# Side-chain changes in a helical minibinder against an HD-GYP domain protein

A binder at this site had to cover hydrophobic side chains lying among asparagines, histidines and an aspartate, polar groups that are costly to bury without partners. The target was an HD-GYP hydrolase domain containing protein from Caldisalinibacter kiritimatiensis. Nothing was measured; all structures and binding outcomes were computed.

Target sequence: MYIDHVQSGSVLGRTVYISQKGIWLHRGITLNKGLIEGLKKHGIEYIEINNEDYKDSISENIKIEIIKTIYDSFNYNIKRNLILNPYKENNGKQIKKYLNVFENLSEVILKNKQILSNLMEIKLFDLSTYIHSWNVCILCIMLGVSLGLDNRELMNLAVGALLHDIGKLFIPEDVLFKKDKCICQVKNPPEFN

Starting binder: SLQQEVVIVLFKLMGARTKEEKKEVLKEAQRIKEEAEKNPNKTTKDKKLIRVLDNMILMIKIQ

Folding the sequences together gives this model.
């Protein structure tokens, strides 16, 4: 299908490789306006649209990418730091806590096609920005755990941080002030759509 | 407070786009960590917040 005829909400039927960026846009992702424009900017004129019902199979490549990104971030940024931290006394217990938080994050992301499409939009824009967004998300999770945020608060913070480059960041003042009466002047981002 | 400083510097990192901006965030994170480590009466929360700064510093240096 000519990309000028592709409507938002269409499902990518064949994986697209953006060779100059080394970027894969996996089949099964729902195309939004940002993804369609990103594909056009990379010179993609034709894409395959999947007309089949895919609700029974979230693309395994999408799941693998998200789980691998989370696992790599956990191993290189959190697990290593926890092991080497001179203040740490219960490494095994803290590792299990973070594994549970990251498992919940992967579930939240993989259940929400808008989050997936927005993540792929950031990735398509710039791989460096995509990696930076994940790094900030991990740091926000570490901060949230340190502040005693519950799972719902942690997921909102993590997803908001992950999507901040597209104006999706939202951090409630009440959540940030829960333990210390800290005043944080964070503007609400545009409504997530 | 240490919590406020860590929150602020993390938001600065979130918005940092250029190498120079990330370098300034790195300097600020290092200063906050050094000052926090001087406290002989660090709480458990203080120690966790220092760990967040350590990860932030490492992540910036790798990039």
């Amino acid at each position: 299908m000519y990309i000028d005829h592709v409507q938002s909400g269409s499902v990518l039927g064949r994986t697209v490789y953006i060779s100059q960026k080394g970027i894969w846009l996996h089949r099964g992702i729902t195309l939004n306006k940002g993804l369609i424009e990103g594909l056009k900017k990379h010179g993609i004129e034709y894409i395959e649209i999947n007309n089949e019902d895919y609700k029974d199979s979230i693309s395994e490549n999408i799941k693998i990418e998200i789980i691998k990104t989370i696992y790599d971030s956990f191993n290189y940024n959190i697990k290593r730091n926890l092991i080497l931290n001179p203040y740490k006394e219960n490494n095994g217990k803290q590792i299990k806590k973070y594994l549970n938080v990251f498992e919940n994050l992967s579930e939240v992301i993989l259940k929400n096609k808008q989050i997936l499409s927005n993540l792929m939009e950031i990735k398509l824009f710039d791989l460096s920005t995509y990696i930076h967004s994940w790094n900030v998300c991990i740091l926000c999770i570490m901060l949230g755990v340190s502040l005693g945020l519950d799972n719902r608060e942690l997921m909102n913070l993590a997803v908001g941080a992950l999507l901040h480059d597209i104006g999706k960041l939202f951090i409630p003042e009440d959540v940030l002030f829960k333990k210390d009466k800290c005043i944080c002047q964070v503007k609400n981002p545009p409504e997530f759509n | 407070s240490l919590q406020q400083e860590v929150v602020i510097v993390l938001f600065k990192l979130m918005g940092a786009r250029t190498k120079e901006e990330k370098k300034e965030v790195l300097k600020e994170a290092q200063r906050i960590k050094e000052e926090a480590e001087k406290n002989p009466n660090k709480t458990t929360k203080d120690k966790k917040l220092i760990r967040v700064l350590d990860n932030m510093i490492l992540m910036i240096k790798i990039q």

The 63-residue binder met the target mainly through helices 1 and 3. Each round modified the current lead, the best design up to that point. Below, residues numbered up to 63 are the binder's, and higher numbers are the target's.

## The H132 contact and the hydrophobic patch

Round 1 made L13→M, where leucine lay against target H132 and shared a backbone hydrogen bond with it. Benchmarked against the starting design, the variant ranked lower for predicted binding. It could not be placed reliably on the target, so a preference for leucine's branched shape remained a conjecture.

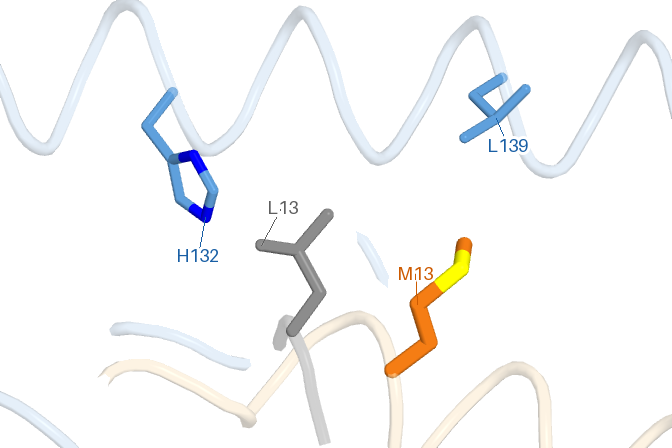
L13→M near target H132 and L139, with the old side chain gray, the new one orange and target residues blue. Throughout, dashed lines are the polar contacts of just the one model drawn; the text counts only contacts that most of the models share.

Round 2 made N55→V in helix 3, where asparagine rested on target N81 and M142. Per the model, the change probably enhanced recognition greatly, and the variant became the current lead. Valine kept both contacts and added N77 and L139, suggesting that a compact nonpolar group suited this patch better than an amide.

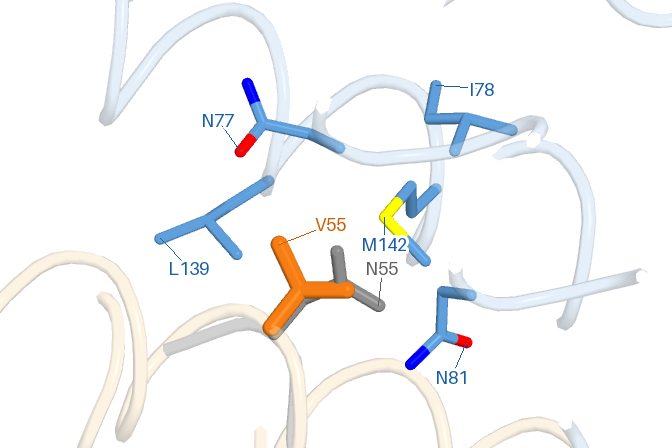
N55→V among target N77, I78, N81, L139 and M142.

## The margins of the interface

Round 3 made K45→R, at a lysine that only grazed target S146. The variant showed a large loss of predicted affinity. Arginine brushed S146 and L147, while binder R51 lost target L82 and binder V55 lost N77. The bulkier cation may have disturbed the seating of helix 3.

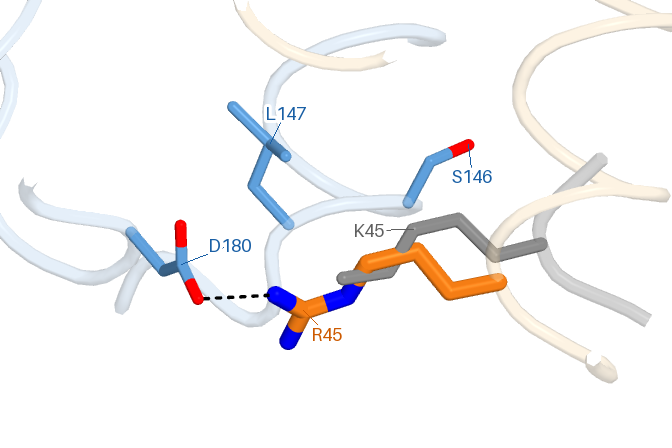
K45→R near target S146, L147 and D180.

Round 4 concerned F11 in helix 1, then in faint contact with target V186. The binder was modified through F11→Y, and its predicted affinity fell sharply. Tyrosine found no stable partner, binder K42 and K47 left target Y87, and R51 no longer lay against N85. How a hydroxyl produced these distant losses was unclear.

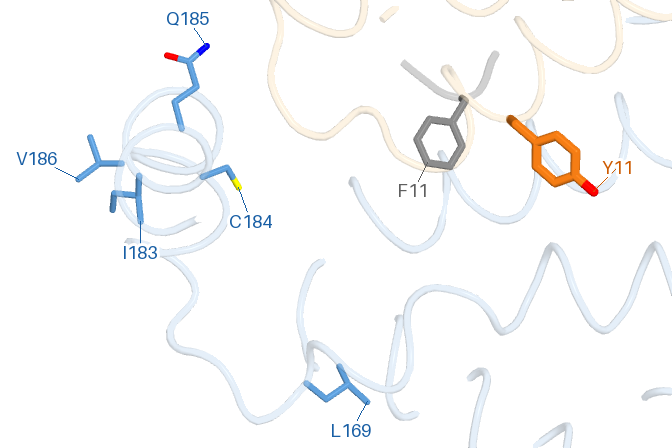
F11→Y near target L169, I183 and V186.

## Helix 3 and the binder's loops

Round 5 combined R51→G + M59→L. Arginine had contacted target L82 and N85 and hydrogen-bonded to N85 and Q94; methionine had touched N77, N135, I138 and L139. Judged against the current lead, the variant's modelled hold was firmer, and both changes were carried forward. Glycine merely skimmed N81 and M142, while leucine retained N135 and L139. Having fewer flexible side chains to immobilize may have outweighed the lost contacts, but neither change was tested alone.

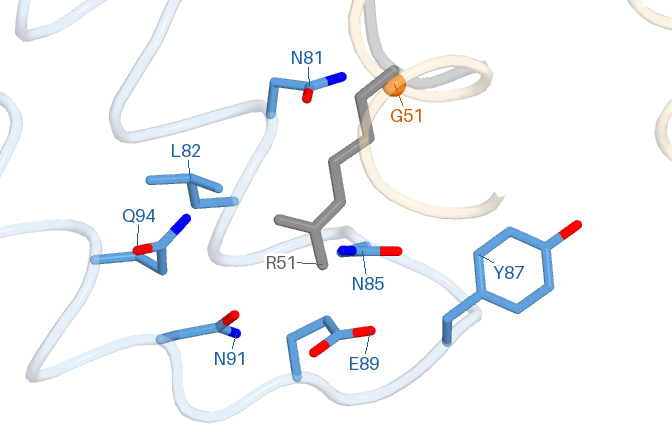
R51→G near target N81, L82, N85 and Q94.

Round 6 made A16→S, at a loop alanine just within reach of target H132. The variant ranked about equally with the current lead for predicted binding and was not adopted. Serine's contact was just as faint, so its hydroxyl apparently added little.

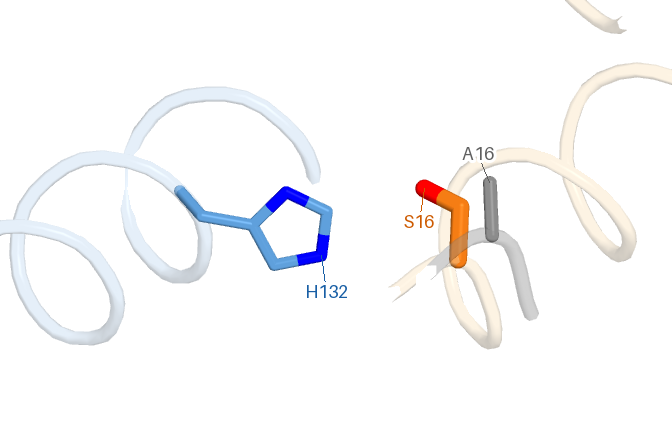
A16→S beside target H132.

Round 7 combined K47→R + L59→P, replacing residues that rested on target Y87 and on N135 and L139, respectively. Per the model, the pair probably impaired recognition severely. Arginine kept Y87, but the binder shifted and proline only brushed Y76 and N77. Proline, which lacks the amide hydrogen that helices rely on, was the likelier cause, although it was not isolated.

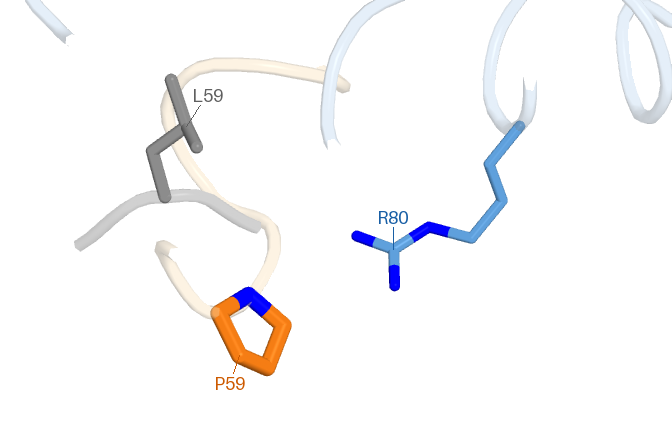
L59→P near target R80, with the earlier binder superimposed on the variant.

Round 8 made D54→S, at an aspartate that scarcely reached target N81. Predicted affinity stayed near parity, and the current lead was retained. Serine likewise grazed N81, and binder K47 gained a contact with target E89. Position 54 seemed too peripheral for the lost charge to matter.

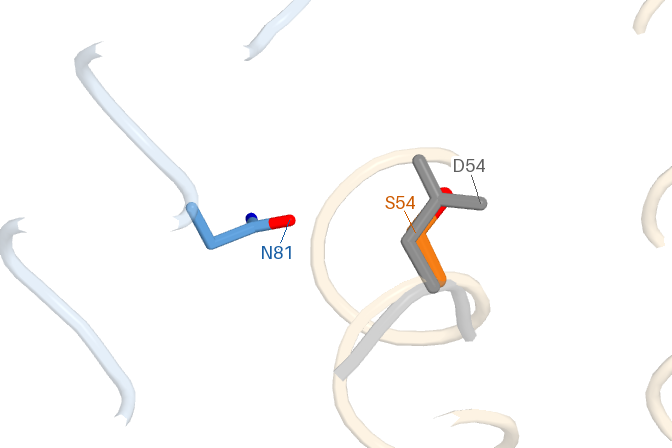
D54→S beside target N81.

Round 9 involved L58, which brushed target R80, and terminal Q63, which lay on H132 and hydrogen-bonded to the S128 backbone. The binder was modified through L58→Y + Q63→E, and its predicted affinity rose, making this the current lead. Tyrosine only grazed N77, whereas glutamate stayed against H132 and hydrogen-bonded to it in place of S128. A carboxylate is a plausible partner for histidine, but the gain could be assigned only to the pair.

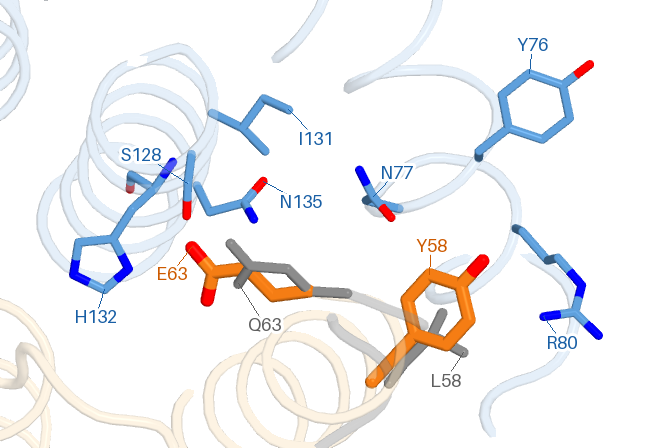
L58→Y + Q63→E near target N77, R80, S128 and H132.

Round 10 repeated A16→S in this new background, where alanine still skimmed target H132. The modelled hold was neither appreciably firmer nor looser, and alanine stayed. Serine again made little contact with H132, consistent with a peripheral position, and binder I50 lost target Y87 at no evident cost.

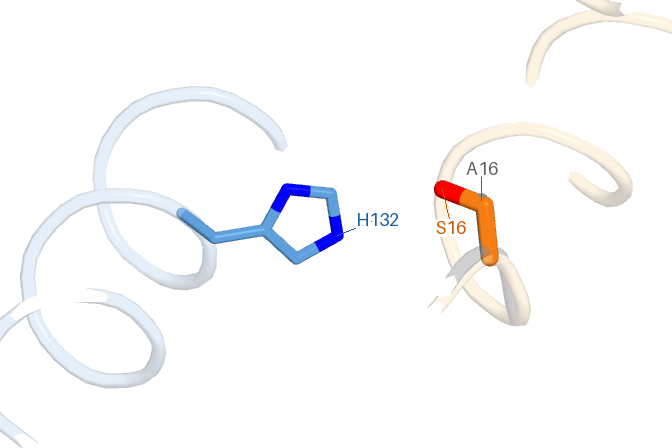
A16→S beside target H132, with the earlier binder superimposed on the variant.

## The target's C-terminal region and L139

Round 11 made F11→M, at a phenylalanine that now lay against target F192. Benchmarked against the current lead, the variant ranked about equally for predicted binding and was set aside. Methionine met E173 instead, and binder Q3 gained a hydrogen bond to the target's K178 backbone, perhaps offsetting the lost aromatic contact.

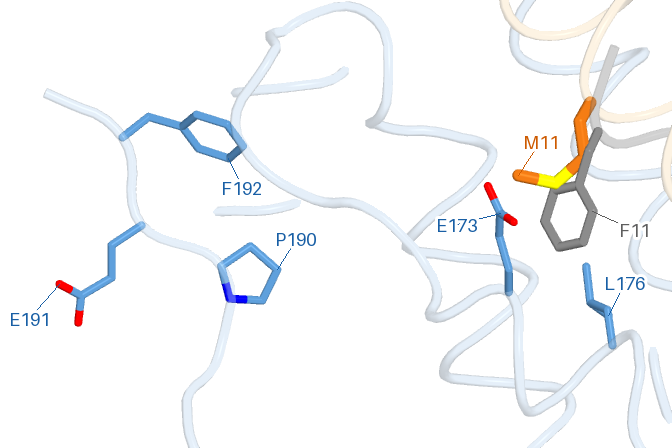
F11→M near target E173, L176 and F192.

Round 12 made L59→A, shortening the side chain that covered target N135 and L139. Per the model, this probably impaired recognition. Alanine had no persistent contact; binder L13 gained target V136, while I50 lost Y87. A methyl group was presumably too short to reach the surface that leucine and methionine had both covered.

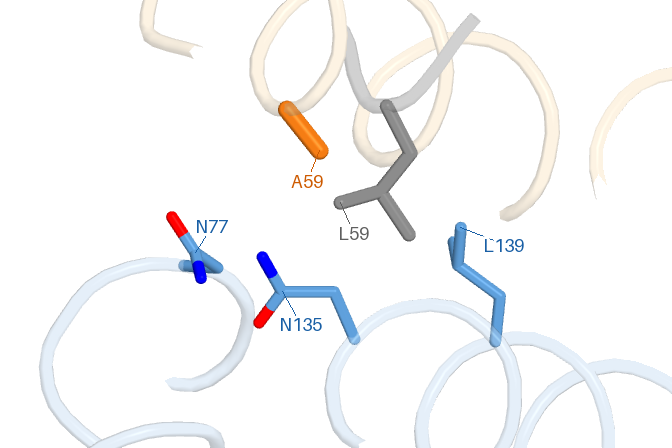
L59→A near target N77, N135 and L139.

Round 13 made F11→W, enlarging the ring that rested on target F192. The result was approximate parity in predicted affinity, and phenylalanine was kept. Tryptophan settled against L176, apparently exchanging one hydrophobic contact for a comparable one.

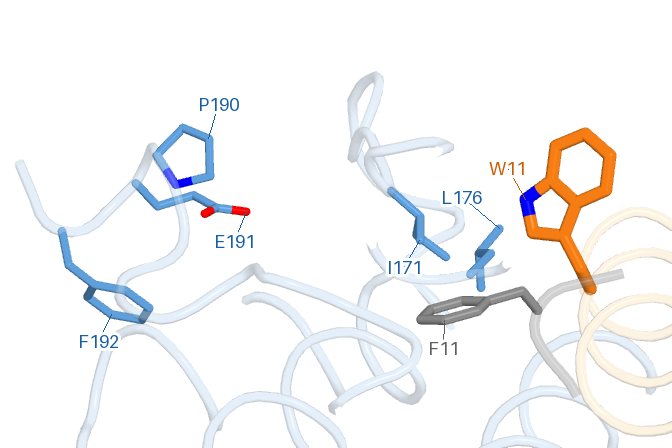
F11→W near target I171, L176 and F192.

Round 14 involved V7, which grazed target L143, and F11, still against F192. With the binder modified through V7→I + F11→Y, predicted affinity held roughly steady, and neither change was retained. Isoleucine reached L143 and F192, while tyrosine again lacked a stable partner. Isoleucine may have offset the tyrosine penalty of round 4, but the background had also changed since then.

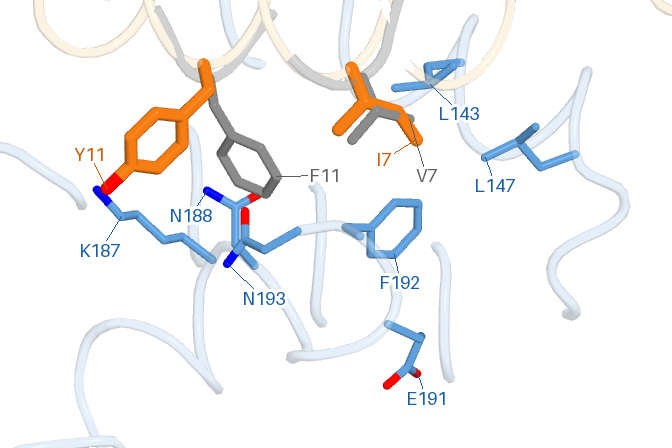
V7→I + F11→Y near target L143, L147 and F192.

## The central patch and its polar border

Round 15 combined R17→Y + G51→Y. Arginine had formed a salt bridge with target D165, and glycine had lightly touched N81, N85 and M142. Judged against the current lead, the variant's modelled hold was looser. Y17 contacted and hydrogen-bonded to D165, while Y51 lay against N81, L82, N85 and M142 and hydrogen-bonded to the backbone of I78, N81 and L82. Further contacts appeared elsewhere, so the decline was not easily explained; the lost charge pair or crowding at position 51 may have contributed.

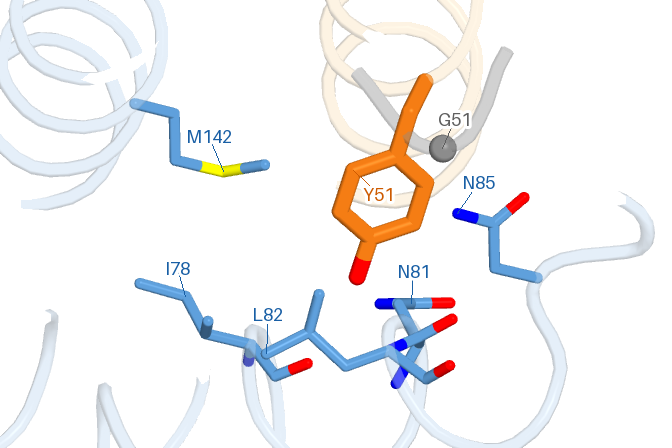
G51→Y among target I78, N81, L82, N85 and M142.

Round 16 made L10→W in helix 1, where leucine nestled against target L139, C140 and L143. The variant ranked far below the current lead for predicted binding. No reliable bound arrangement emerged, and the indole was probably too large for the space.

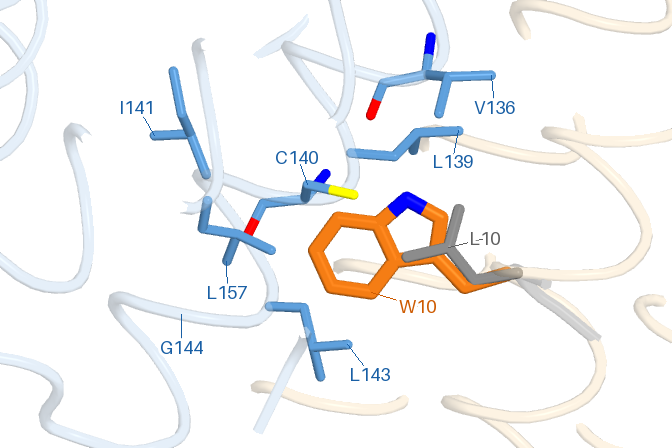
L10→W near target L139, C140 and L143, with the variant superimposed on the earlier design.

Round 17 combined K22→F + V55→R. The helix 2 lysine had touched target H132, and valine had covered N77, N81, L139 and M142. Per the model, the pair probably impaired recognition. Phenylalanine kept H132; arginine lost only N81 and added a hydrogen bond to N77. Binder Y58 gained target Y76, while I50 lost Y87. Placing a charge against L139 and M142 may have been costly, though the two changes were not separated.

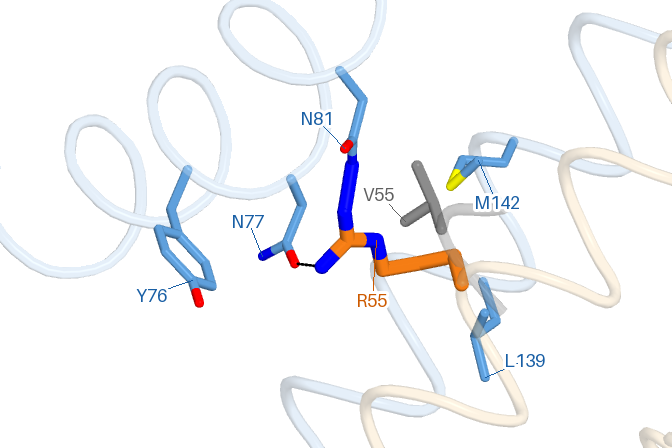
V55→R among target Y76, N77, N81, L139 and M142.

Round 18 made L10→Q, replacing the leucine on target L139, C140 and L143 with a polar residue of similar size. The variant showed a large loss of predicted affinity. Its placement was uncertain, but together with the tryptophan result, this suggested that the position needed both moderate size and nonpolar character.

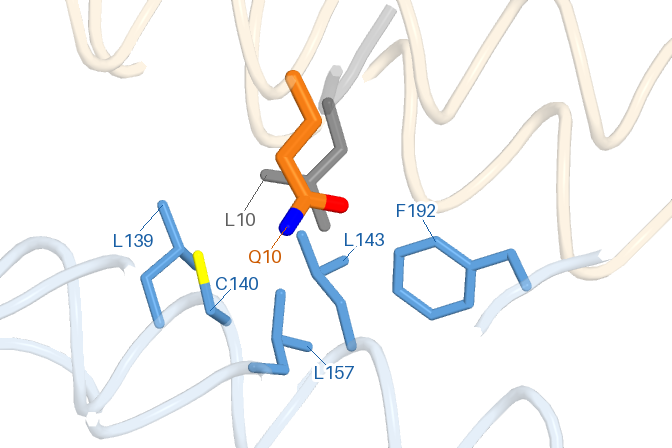
L10→Q near target L139, C140, L143, L157 and F192.

## The assembled interface

The best design was that of round 9, which carried R51→G + N55→V + L58→Y + M59→L + Q63→E and ranked far above the start for predicted binding.

Final binder: SLQQEVVIVLFKLMGARTKEEKKEVLKEAQRIKEEAEKNPNKTTKDKKLIGVLDVMIYLIKIE

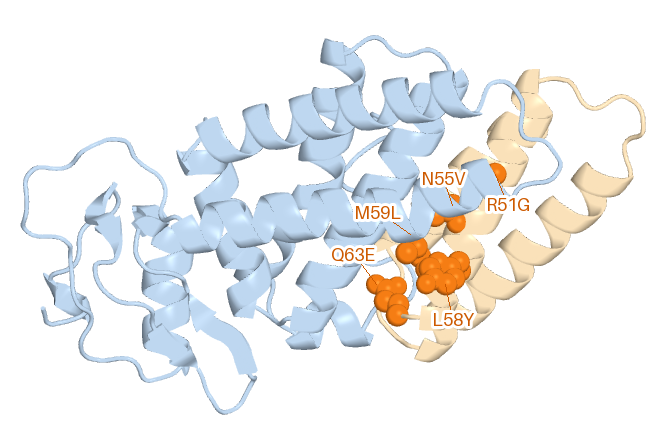
The whole final complex, with the target pale blue, the binder pale orange and side chains that differ from the start as orange spheres.

The predictions favored compact aliphatic side chains around target L139: leucine at binder position 10, valine at 55 and leucine at 59, alongside the untested V52 and M56. Valine at 55 gave the only gain traced to a single change. Beside target H132, leucine was preferred to methionine at 13. The favored design also paired E63 with target H132 and R17 with D165, and had glycine at 51, although none of these was assessed alone. Positions 16 and 54 tolerated serine, and position 11 accepted methionine or tryptophan.

The predictions argued against a bulky or polar residue at 10, alanine at 59, arginine at 45 and tyrosine alone at 11. Paired changes also cast doubt on proline at 59, arginine at 55 and tyrosines at 17 and 51. Overall, they favored a close nonpolar fit at the center of the site over simply adding contacts.